Designing a minibinder against 6-phosphogluconolactonase

A cysteine sits in the last strand of this target, 6-phosphogluconolactonase from Sphaerochaeta sp., beside a patch of largely hydrophobic side chains. A 68-residue minibinder is modelled against that site. Every structure and every verdict on binding here is a computed prediction, with nothing measured.

Target sequence: MVLCCFEDTLFVAAELSSEVLVYRLDEEKPRLIQCISTLPRDFHGENTVADIHINKEHRQLYVSNRGHDSIAIFAINRPSSTLHLIAHTKTEKEPRNFTFSPDGSYILVANGSSNSICVHRIAARTGIPRPYSNRLRIEQPVCLTFL

Starting binder: MNFDVVEDLLKKGKVLLYFFDGKKYHFISEIKSKEELKKKVKEYDKKLIKEGKPSYEENGYFLVVQKR

Here is the predicted structure of the unmutated complex.
Amino acid sequence: MVLCCFEDTLFVAAELSSEVLVYRLDEEKPRLIQCISTLPRDFHGENTVADIHINKEHRQLYVSNRGHDSIAIFAINRPSSTLHLIAHTKTEKEPRNFTFSPDGSYILVANGSSNSICVHRIAARTGIPRPYSNRLRIEQPVCLTFL
Amino acid sequence: MNFDVVEDLLKKGKVLLYFFDGKKYHFISEIKSKEELKKKVKEYDKKLIKEGKPSYEENGYFLVVQKR
Repeated sequence: MVLCCFEDTLFVAAELSSEVLVYRLDEEKPRLIQCISTLPRDFHGENTVADIHINKEHRQLYVSNRGHDSIAIFAINRPSSTLHLIAHTKTEKEPRNFTFSPDGSYILVANGSSNSICVHRIAARTGIPRPYSNRLRIEQPVCLTFL
Repeated sequence: MNFDVVEDLLKKGKVLLYFFDGKKYHFISEIKSKEELKKKVKEYDKKLIKEGKPSYEENGYFLVVQKR
């Protein structure tokens, strides 16, 4: 997913520049209000963004980084709807996509280069995924979904 | 549960069923039809109940993984 919407705000992942563009939708035309990096200030390697999701319960945006190999977590500020970076959770190499468990207790990350799915428990108070506690090795996983 | 998603996945590759209990993945079976998926989920839920556990909803999550 390369874009998502929340409370009249559009978040767009810029894959090659490793940025999130934030647009307000509360007027006739979309209005760009922010452009923010998905990377730590001290990271200088190659990176592309792959996946973007919102956790509405915590008012947070999650973005996967392929290169830095992390999930970036942003808080969505009130009332501006601007983002500020609150954490990076380390992943295995090349996190292609991720999904939340039905009850929001876990995030599952599909890591393309490592033939693995890693499970991270989400801290209920903060919305921040912990380091992964379990890893499933599956050759060439294409899709994962909860029932 | 959305059992219907498995029909599209089966067209494209092998489908594996796991149960994730919050600590471990428990392999259940390769799945070759929607009907088999329903049966295996029901059987596993009965297994949990016989072990004195609540229904699957309080013990974890069923996960379907497609591989090539």

Below, residues numbered above 100 belong to the target and the rest to the binder. At the start, the binder's third strand pairs with the target's last: Phe62 makes backbone hydrogen bonds with Leu147, Val64 with Thr145, and Gln66 with Val142 and Cys143. Each mutant is built on the best design so far and compared with it, and only improvements are carried forward.

1. What does methionine in place of Leu9 do? Predicted binding is improved. In the binder's first helix, leucine touches only Cys143, whereas methionine also reaches Leu144 and Thr145. Its longer, flexible side chain probably lies better along the target strand. Asn2 also gains a hydrogen bond to the Phe146 backbone. Met9 is kept.

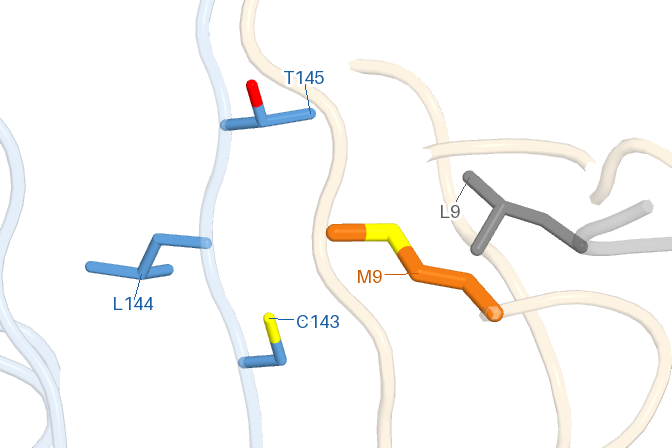
Methionine in place of Leu9 beside Cys143, Leu144 and Thr145, with the old side chain gray, the new one orange and target residues blue. In every panel, a dashed line is a polar contact in that particular model; only those that persist from model to model count as bonds in the text.

2. How does aspartate in place of Glu58 fare? Predicted binding is unchanged. Neither residue has a lasting target contact from this loop, so shortening the side chain while keeping its charge seems to matter little.

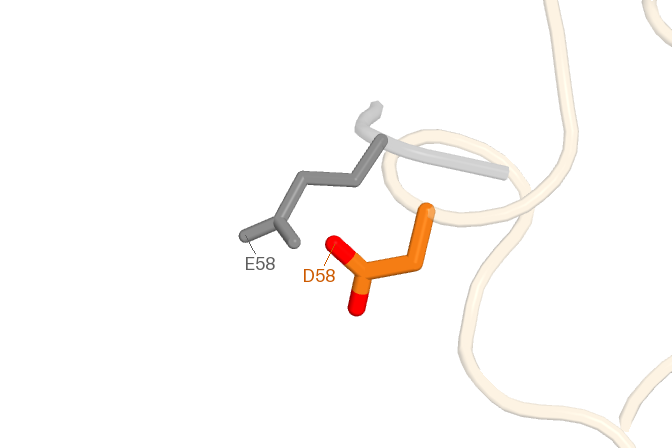
Aspartate in place of Glu58, with no target residue near enough to draw.

3. What follows from leucine in place of Phe62? The mutation is predicted to be harmless. Leucine keeps both the backbone pairing and the side-chain contact with Leu147, suggesting that a ring is unnecessary in this arrangement. Phe3 gains contact with Leu147, while the Asn2 hydrogen bond and Met9's contact with Leu144 disappear.

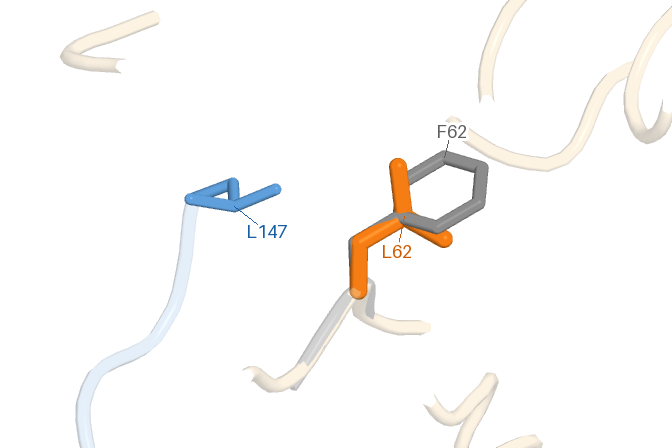
Leucine in place of Phe62, next to Leu147.

4. What about lysine in place of Leu63? It is predicted to be very harmful. From the third strand, leucine nestles against Leu108, Leu144 and Phe146, but the lysine mutant cannot be placed reliably on the target. The likely cost is burying a charge among hydrophobic side chains.

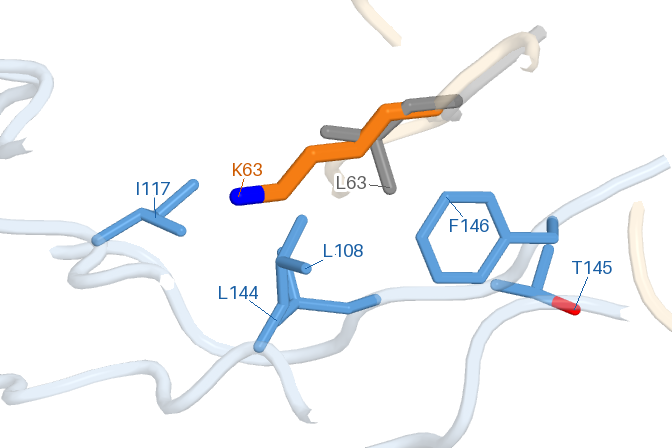
Lysine in place of Leu63, laid onto the earlier pose near Leu108, Leu144 and Phe146.

5. What happens with alanine in place of Gly22 and serine in place of Val41? Predicted binding is improved, and both are kept. Loop residue Ala22 rests against Tyr106, which glycine only grazes, while Ser41 in the second helix gives up valine's faint contact with Leu147. The binder also shifts, moving the strand pairing by one residue: Tyr61 now pairs with Leu147, Leu63 with Thr145, and Val65 with Val142 and Cys143. Phe62 takes over the patch at Leu108 and Phe146. The added methyl group or the new register may help, but neither mutation can be credited alone.

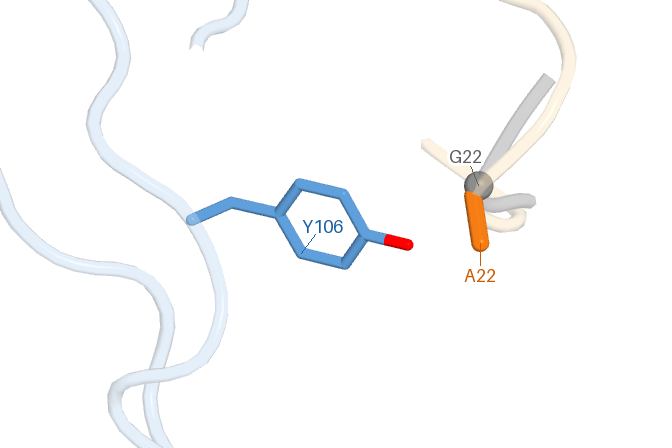
Alanine in place of Gly22, beside Tyr106.

6. What comes of alanine in place of Lys23 and isoleucine in place of Val65? Together they are predicted to be harmless. Ala23 retains the loop's hydrogen bond to Asn134, which uses the backbone and needs no lysine, and it touches Tyr106 as Ala22 lets go. Ile65, branched like valine and only slightly larger, preserves the pairing and contacts with Val142 and Cys143.

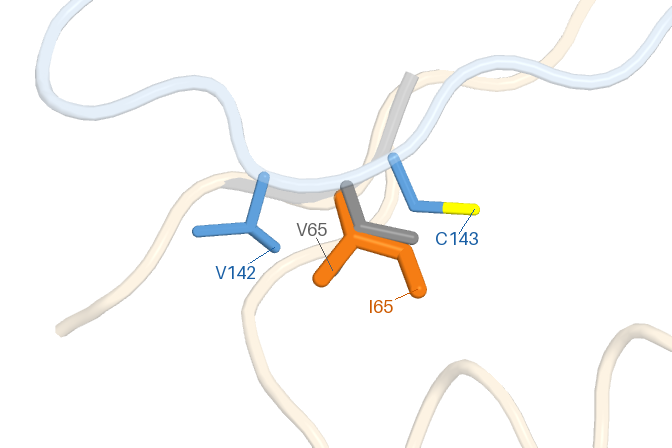
Isoleucine in place of Val65, alongside Val142 and Cys143.

7. How do leucine in place of Phe20 and asparagine in place of Gln66 fare? Predicted binding is unchanged, although the strand slips back to its original register. Loop residue 20 trades Tyr106 and Val119 for Phe146. Gln66 touches Ile138 and hydrogen-bonds to the Glu139 backbone, whereas Asn66 pairs with Val142 and Cys143. The gains and losses appear to balance, so either register seems workable.

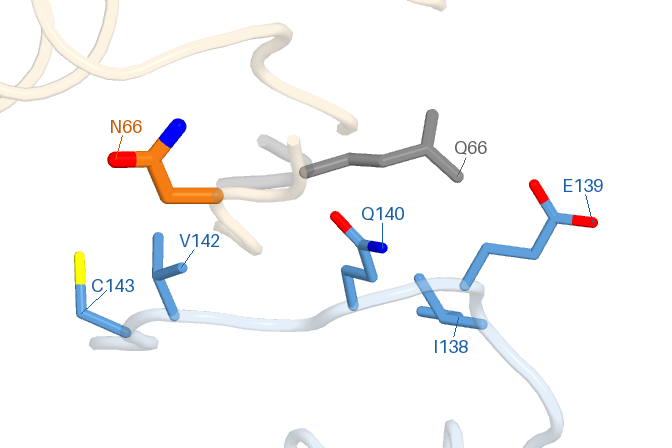
Asparagine in place of Gln66, with Ile138, Glu139, Gln140, Val142 and Cys143.

8. What is the effect of tryptophan in place of Val65? Predicted binding is sharply reduced. Tryptophan keeps the same pairing and contacts with Val142 and Cys143, while Met9 loses Thr145 and Tyr25 gains Ile117. These modest changes do not explain so large a drop. Since isoleucine is tolerated, the bulky double ring may crowd the junction of strand and helix.

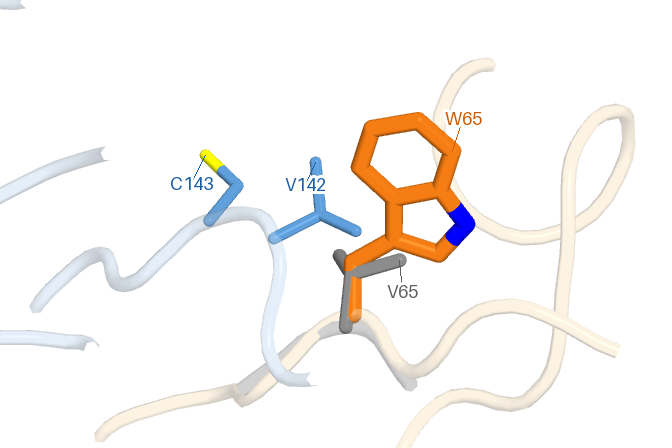
Tryptophan in place of Val65, beside Val142 and Cys143.

9. What do leucine in place of Lys12 and phenylalanine in place of Leu63 do? The pair is predicted to be very harmful. In the first helix, Leu12 loses lysine's glancing contact with Cys143. Phe63 keeps its backbone pairing with Thr145 and its contact with Leu147, and adds side-chain contact with Thr145. The contacts offer no clear explanation. The ring may fit poorly, but either mutation could be responsible.

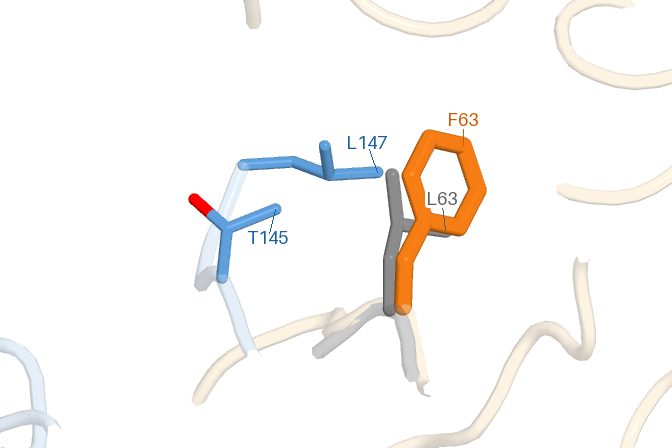
Phenylalanine in place of Leu63, near Thr145 and Leu147.

10. What about tyrosine in place of Phe62 with phenylalanine in place of Leu63? Predicted binding is reduced. The strand returns to its original register, so Tyr62 leaves Leu108 and Phe146 to pair with Leu147, and Phe63 moves from Thr145 and Leu147 onto the vacated patch. Ala22 loses Tyr106. The patch still has an aromatic partner, so filling it is apparently insufficient by itself.

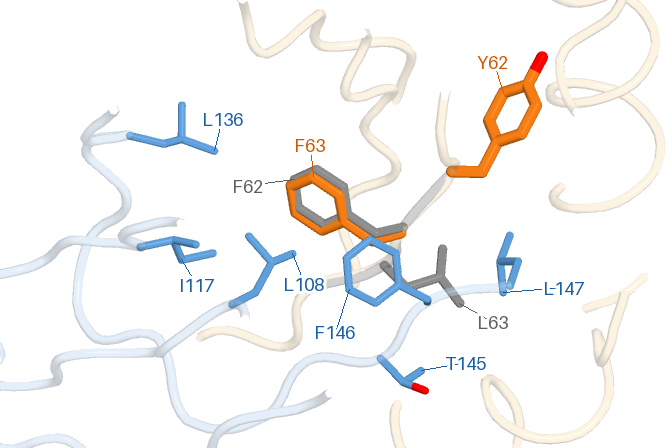
Tyrosine in place of Phe62 and phenylalanine in place of Leu63 near Leu108, Thr145, Phe146 and Leu147, with the old binder laid onto the new pose.

11. How does the design respond to tyrosine in place of both Leu63 and Gln66? Predicted binding is greatly reduced. Again the register slips. Tyr63 displaces Phe62 at Leu108 and Phe146, and Tyr66 leaves glutamine's partners, Ile138 and Glu139, to pair with Val142 and Cys143. A hydroxyl may suit the hydrophobic patch poorly, and Tyr66 puts a large ring where Trp65 also fares badly. Their separate effects are unknown.

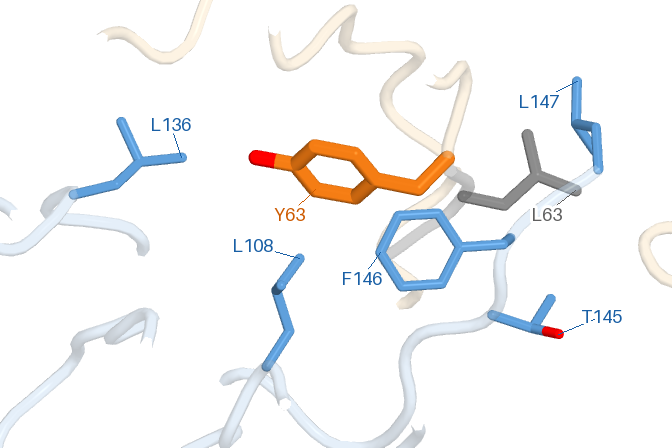
Tyrosine in place of Leu63, with Leu108, Leu136, Thr145, Phe146 and Leu147.

12. What results from leucine in place of Tyr18 and arginine in place of Leu37? This combination is predicted to be very harmful. Tyr18, in the first strand, lies against Leu136 and Ile138, and Leu37, in the second helix, meets Leu147. The mutant has no dependable modelled position on the target. Shrinking one hydrophobic contact and putting a charge into another could each contribute.

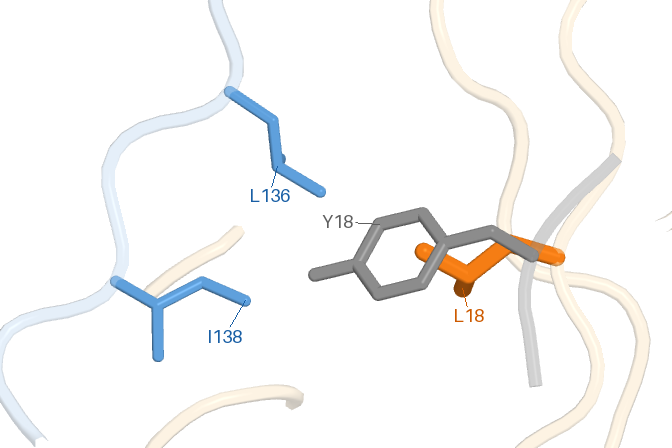
Leucine in place of Tyr18, near Leu136 and Ile138.

13. What happens with lysine in place of Tyr25 and arginine in place of Phe62? Predicted binding is strongly reduced. Loop residue Tyr25 touches Val119 and the stretch from Asn134 to Leu136, and hydrogen-bonds to the target backbone. In the shifted pose, Lys25 touches Tyr106 and makes a backbone hydrogen bond to Asn134. Arg62 abandons Leu108 and Phe146 to pair with Leu147, and Phe20 and Ala22 both lose Tyr106. Charged side chains plausibly suit these hydrophobic surfaces poorly, though the blame cannot be divided.

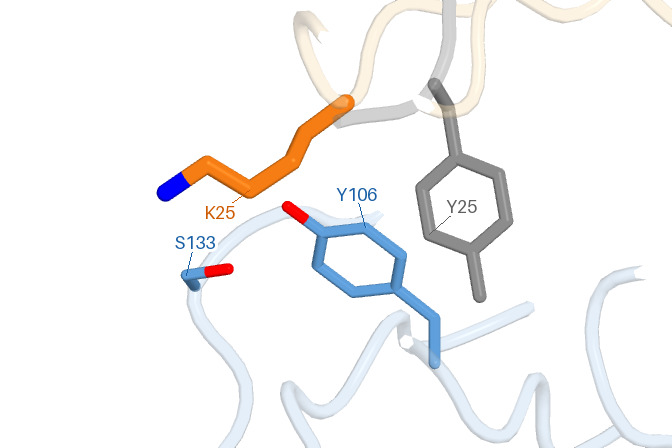
Lysine in place of Tyr25 near Tyr106 and Ser133, with the old binder laid onto the new pose.

14. What does arginine in place of Tyr18 do? It is predicted to be harmful. Arginine only brushes Leu136 and loses Ile138, and new contacts of Phe20 with Leu108 and Phe62 with Leu144 do not compensate. A broad ring probably covers these two aliphatic residues better than a flexible, charged chain.

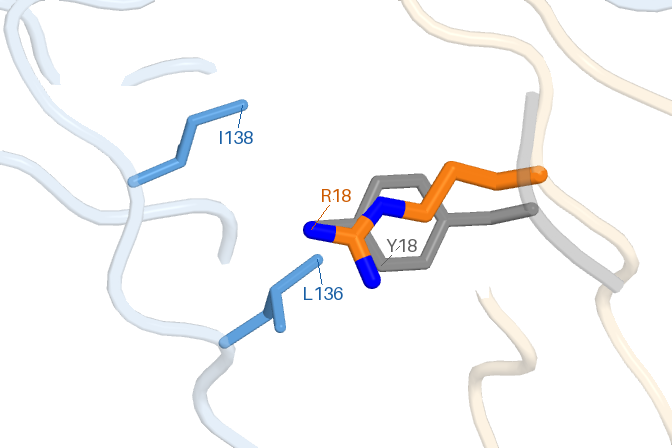
Arginine in place of Tyr18, beside Leu136 and Ile138.

15. How does glutamate in place of Met1 fare? Predicted binding is unchanged. The binder's first residue loses its contact with Leu147, which suggests that this contact at the chain's tip contributes little.

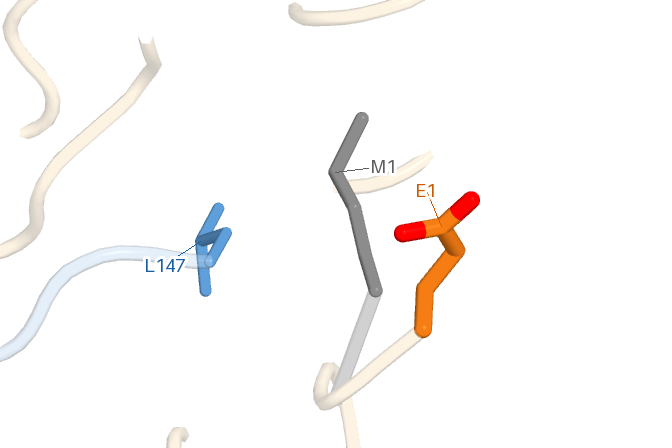
Glutamate in place of Met1, near Leu147.

16. What is the effect of proline in place of Tyr25? It is predicted to be helpful, and Pro25 is kept. Proline retains only the contact with Leu136, giving up tyrosine's hydrogen bonds to the backbone of Ile117, Val119 and Asn134. Lys23 also loses its bond to Asn134. However, Phe20 gains Ser101 and Leu108, and Ala22 gains Tyr132. A compact, rigid, uncharged residue may let the loop settle better, outweighing the lost bonds.

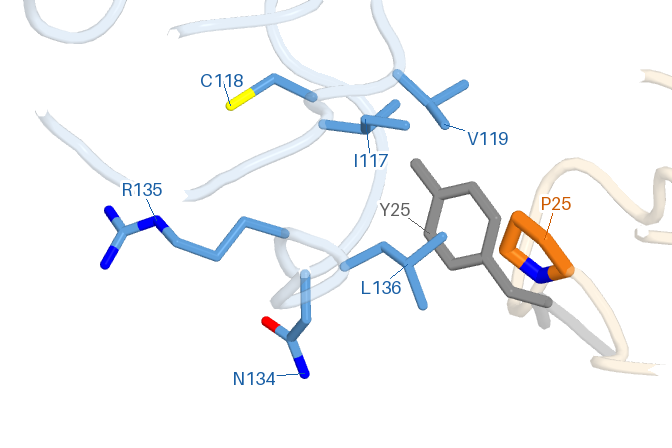
Proline in place of Tyr25, with Ile117, Val119, Asn134 and Leu136 among the target residues drawn.

17. What follows from leucine in place of Met9 and aspartate in place of Glu57? They are predicted to be harmless. Leu9 only skims Cys143 and Thr145, where methionine rests firmly on Thr145, and loop residue 57 loses its slight contact with Pro102 and Asp103. Pro25 gains Val119, and Ala22 trades its side-chain contact with Tyr106 for a backbone hydrogen bond. Methionine's earlier advantage may depend on its surroundings.

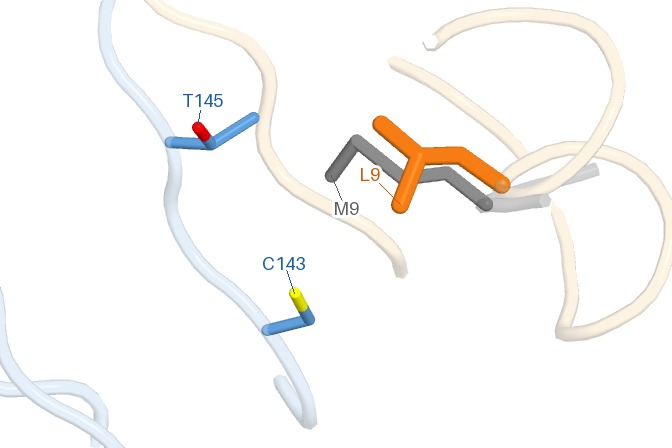
Leucine in place of Met9, near Cys143 and Thr145.

18. What about lysine in place of Glu57? Predicted binding is unchanged. A positive charge might be expected to attract Asp103, but lysine makes no lasting target contact, and glutamate only grazes Pro102 and Asp103. The binder shifts, gaining hydrogen bonds from Asn2 to Thr145 and Phe146 while Tyr18 loses Ile138, with no apparent net benefit.

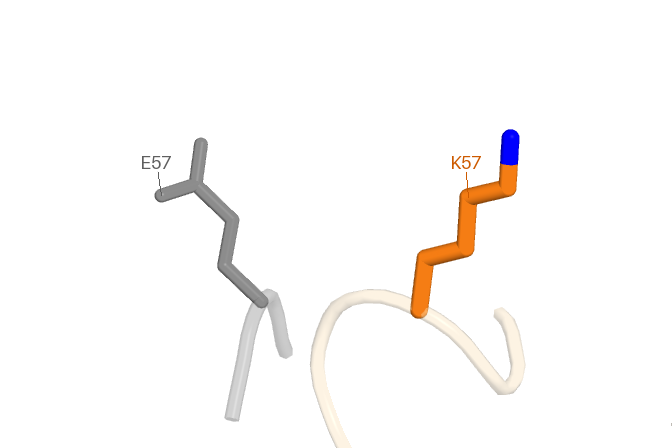
Lysine in place of Glu57, with the old binder laid onto the new pose and no target residue near enough to draw.

19. What comes of valine in place of Ser41 and aspartate in place of Glu58? Predicted binding is improved, and both are kept. Val41 restores the starting residue and its faint contact with Leu147. Asp58 now touches Asp103, although, like glutamate, it brings a negative charge close to another. Phe3 gains Leu147 and Lys23 regains its bond to Asn134. These contacts do not clearly explain the gain. Aspartate alone is neutral in mutant 2, which hints at a role for valine, but the surrounding design differs.

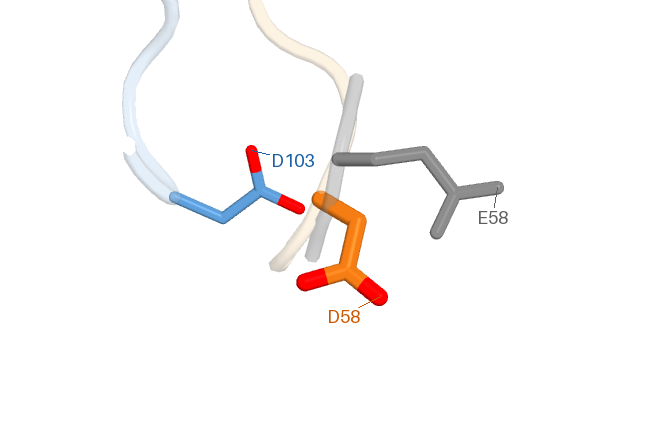
Aspartate in place of Glu58, beside Asp103.

Mutant 19 is the best design overall, with a confidently modelled interface and predicted binding greatly improved over the start. It differs from the starting binder at Met9, Ala22, Pro25 and Asp58.

Final binder: MNFDVVEDMLKKGKVLLYFFDAKKPHFISEIKSKEELKKKVKEYDKKLIKEGKPSYEDNGYFLVVQKR

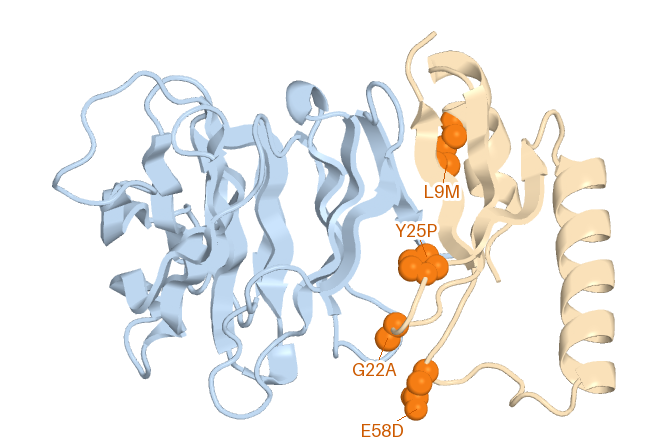
The final complex, with the target pale blue, the binder pale orange and the side chains that differ from the start as orange spheres.

The predictions favor a binder that pairs a strand with the target's last strand and covers the neighboring hydrophobic surface. In the best design, Tyr61, Leu63 and Val65 supply backbone pairing from Leu147 to Val142, and Lys67 extends it to Gln140. Phe62 covers Leu108 and Phe146, while Val64 meets Ile117 and Ile138. Leucine is favored at position 63, and valine or isoleucine at 65.

Around that strand, the predictions favor tyrosine at 18 over Leu136 and Ile138, a hydrophobic residue at 20 toward Tyr106 and Phe146, and proline at 25. Ala22 beside Tyr106, Met9 along Thr145 and Leu37 against Leu147 complete the nonpolar rim, though their individual worth is less certain. Positions 1 and 57 tolerate charge.

The predictions disfavor charge facing the hydrophobic surface, most clearly lysine at 63 and arginine at 18, and also tryptophan at 65. Aromatic residues at 63 fare poorly too, although they are only tested alongside other mutations. Well-fitting nonpolar side chains appear to matter more here than extra bulk or extra side-chain hydrogen bonds.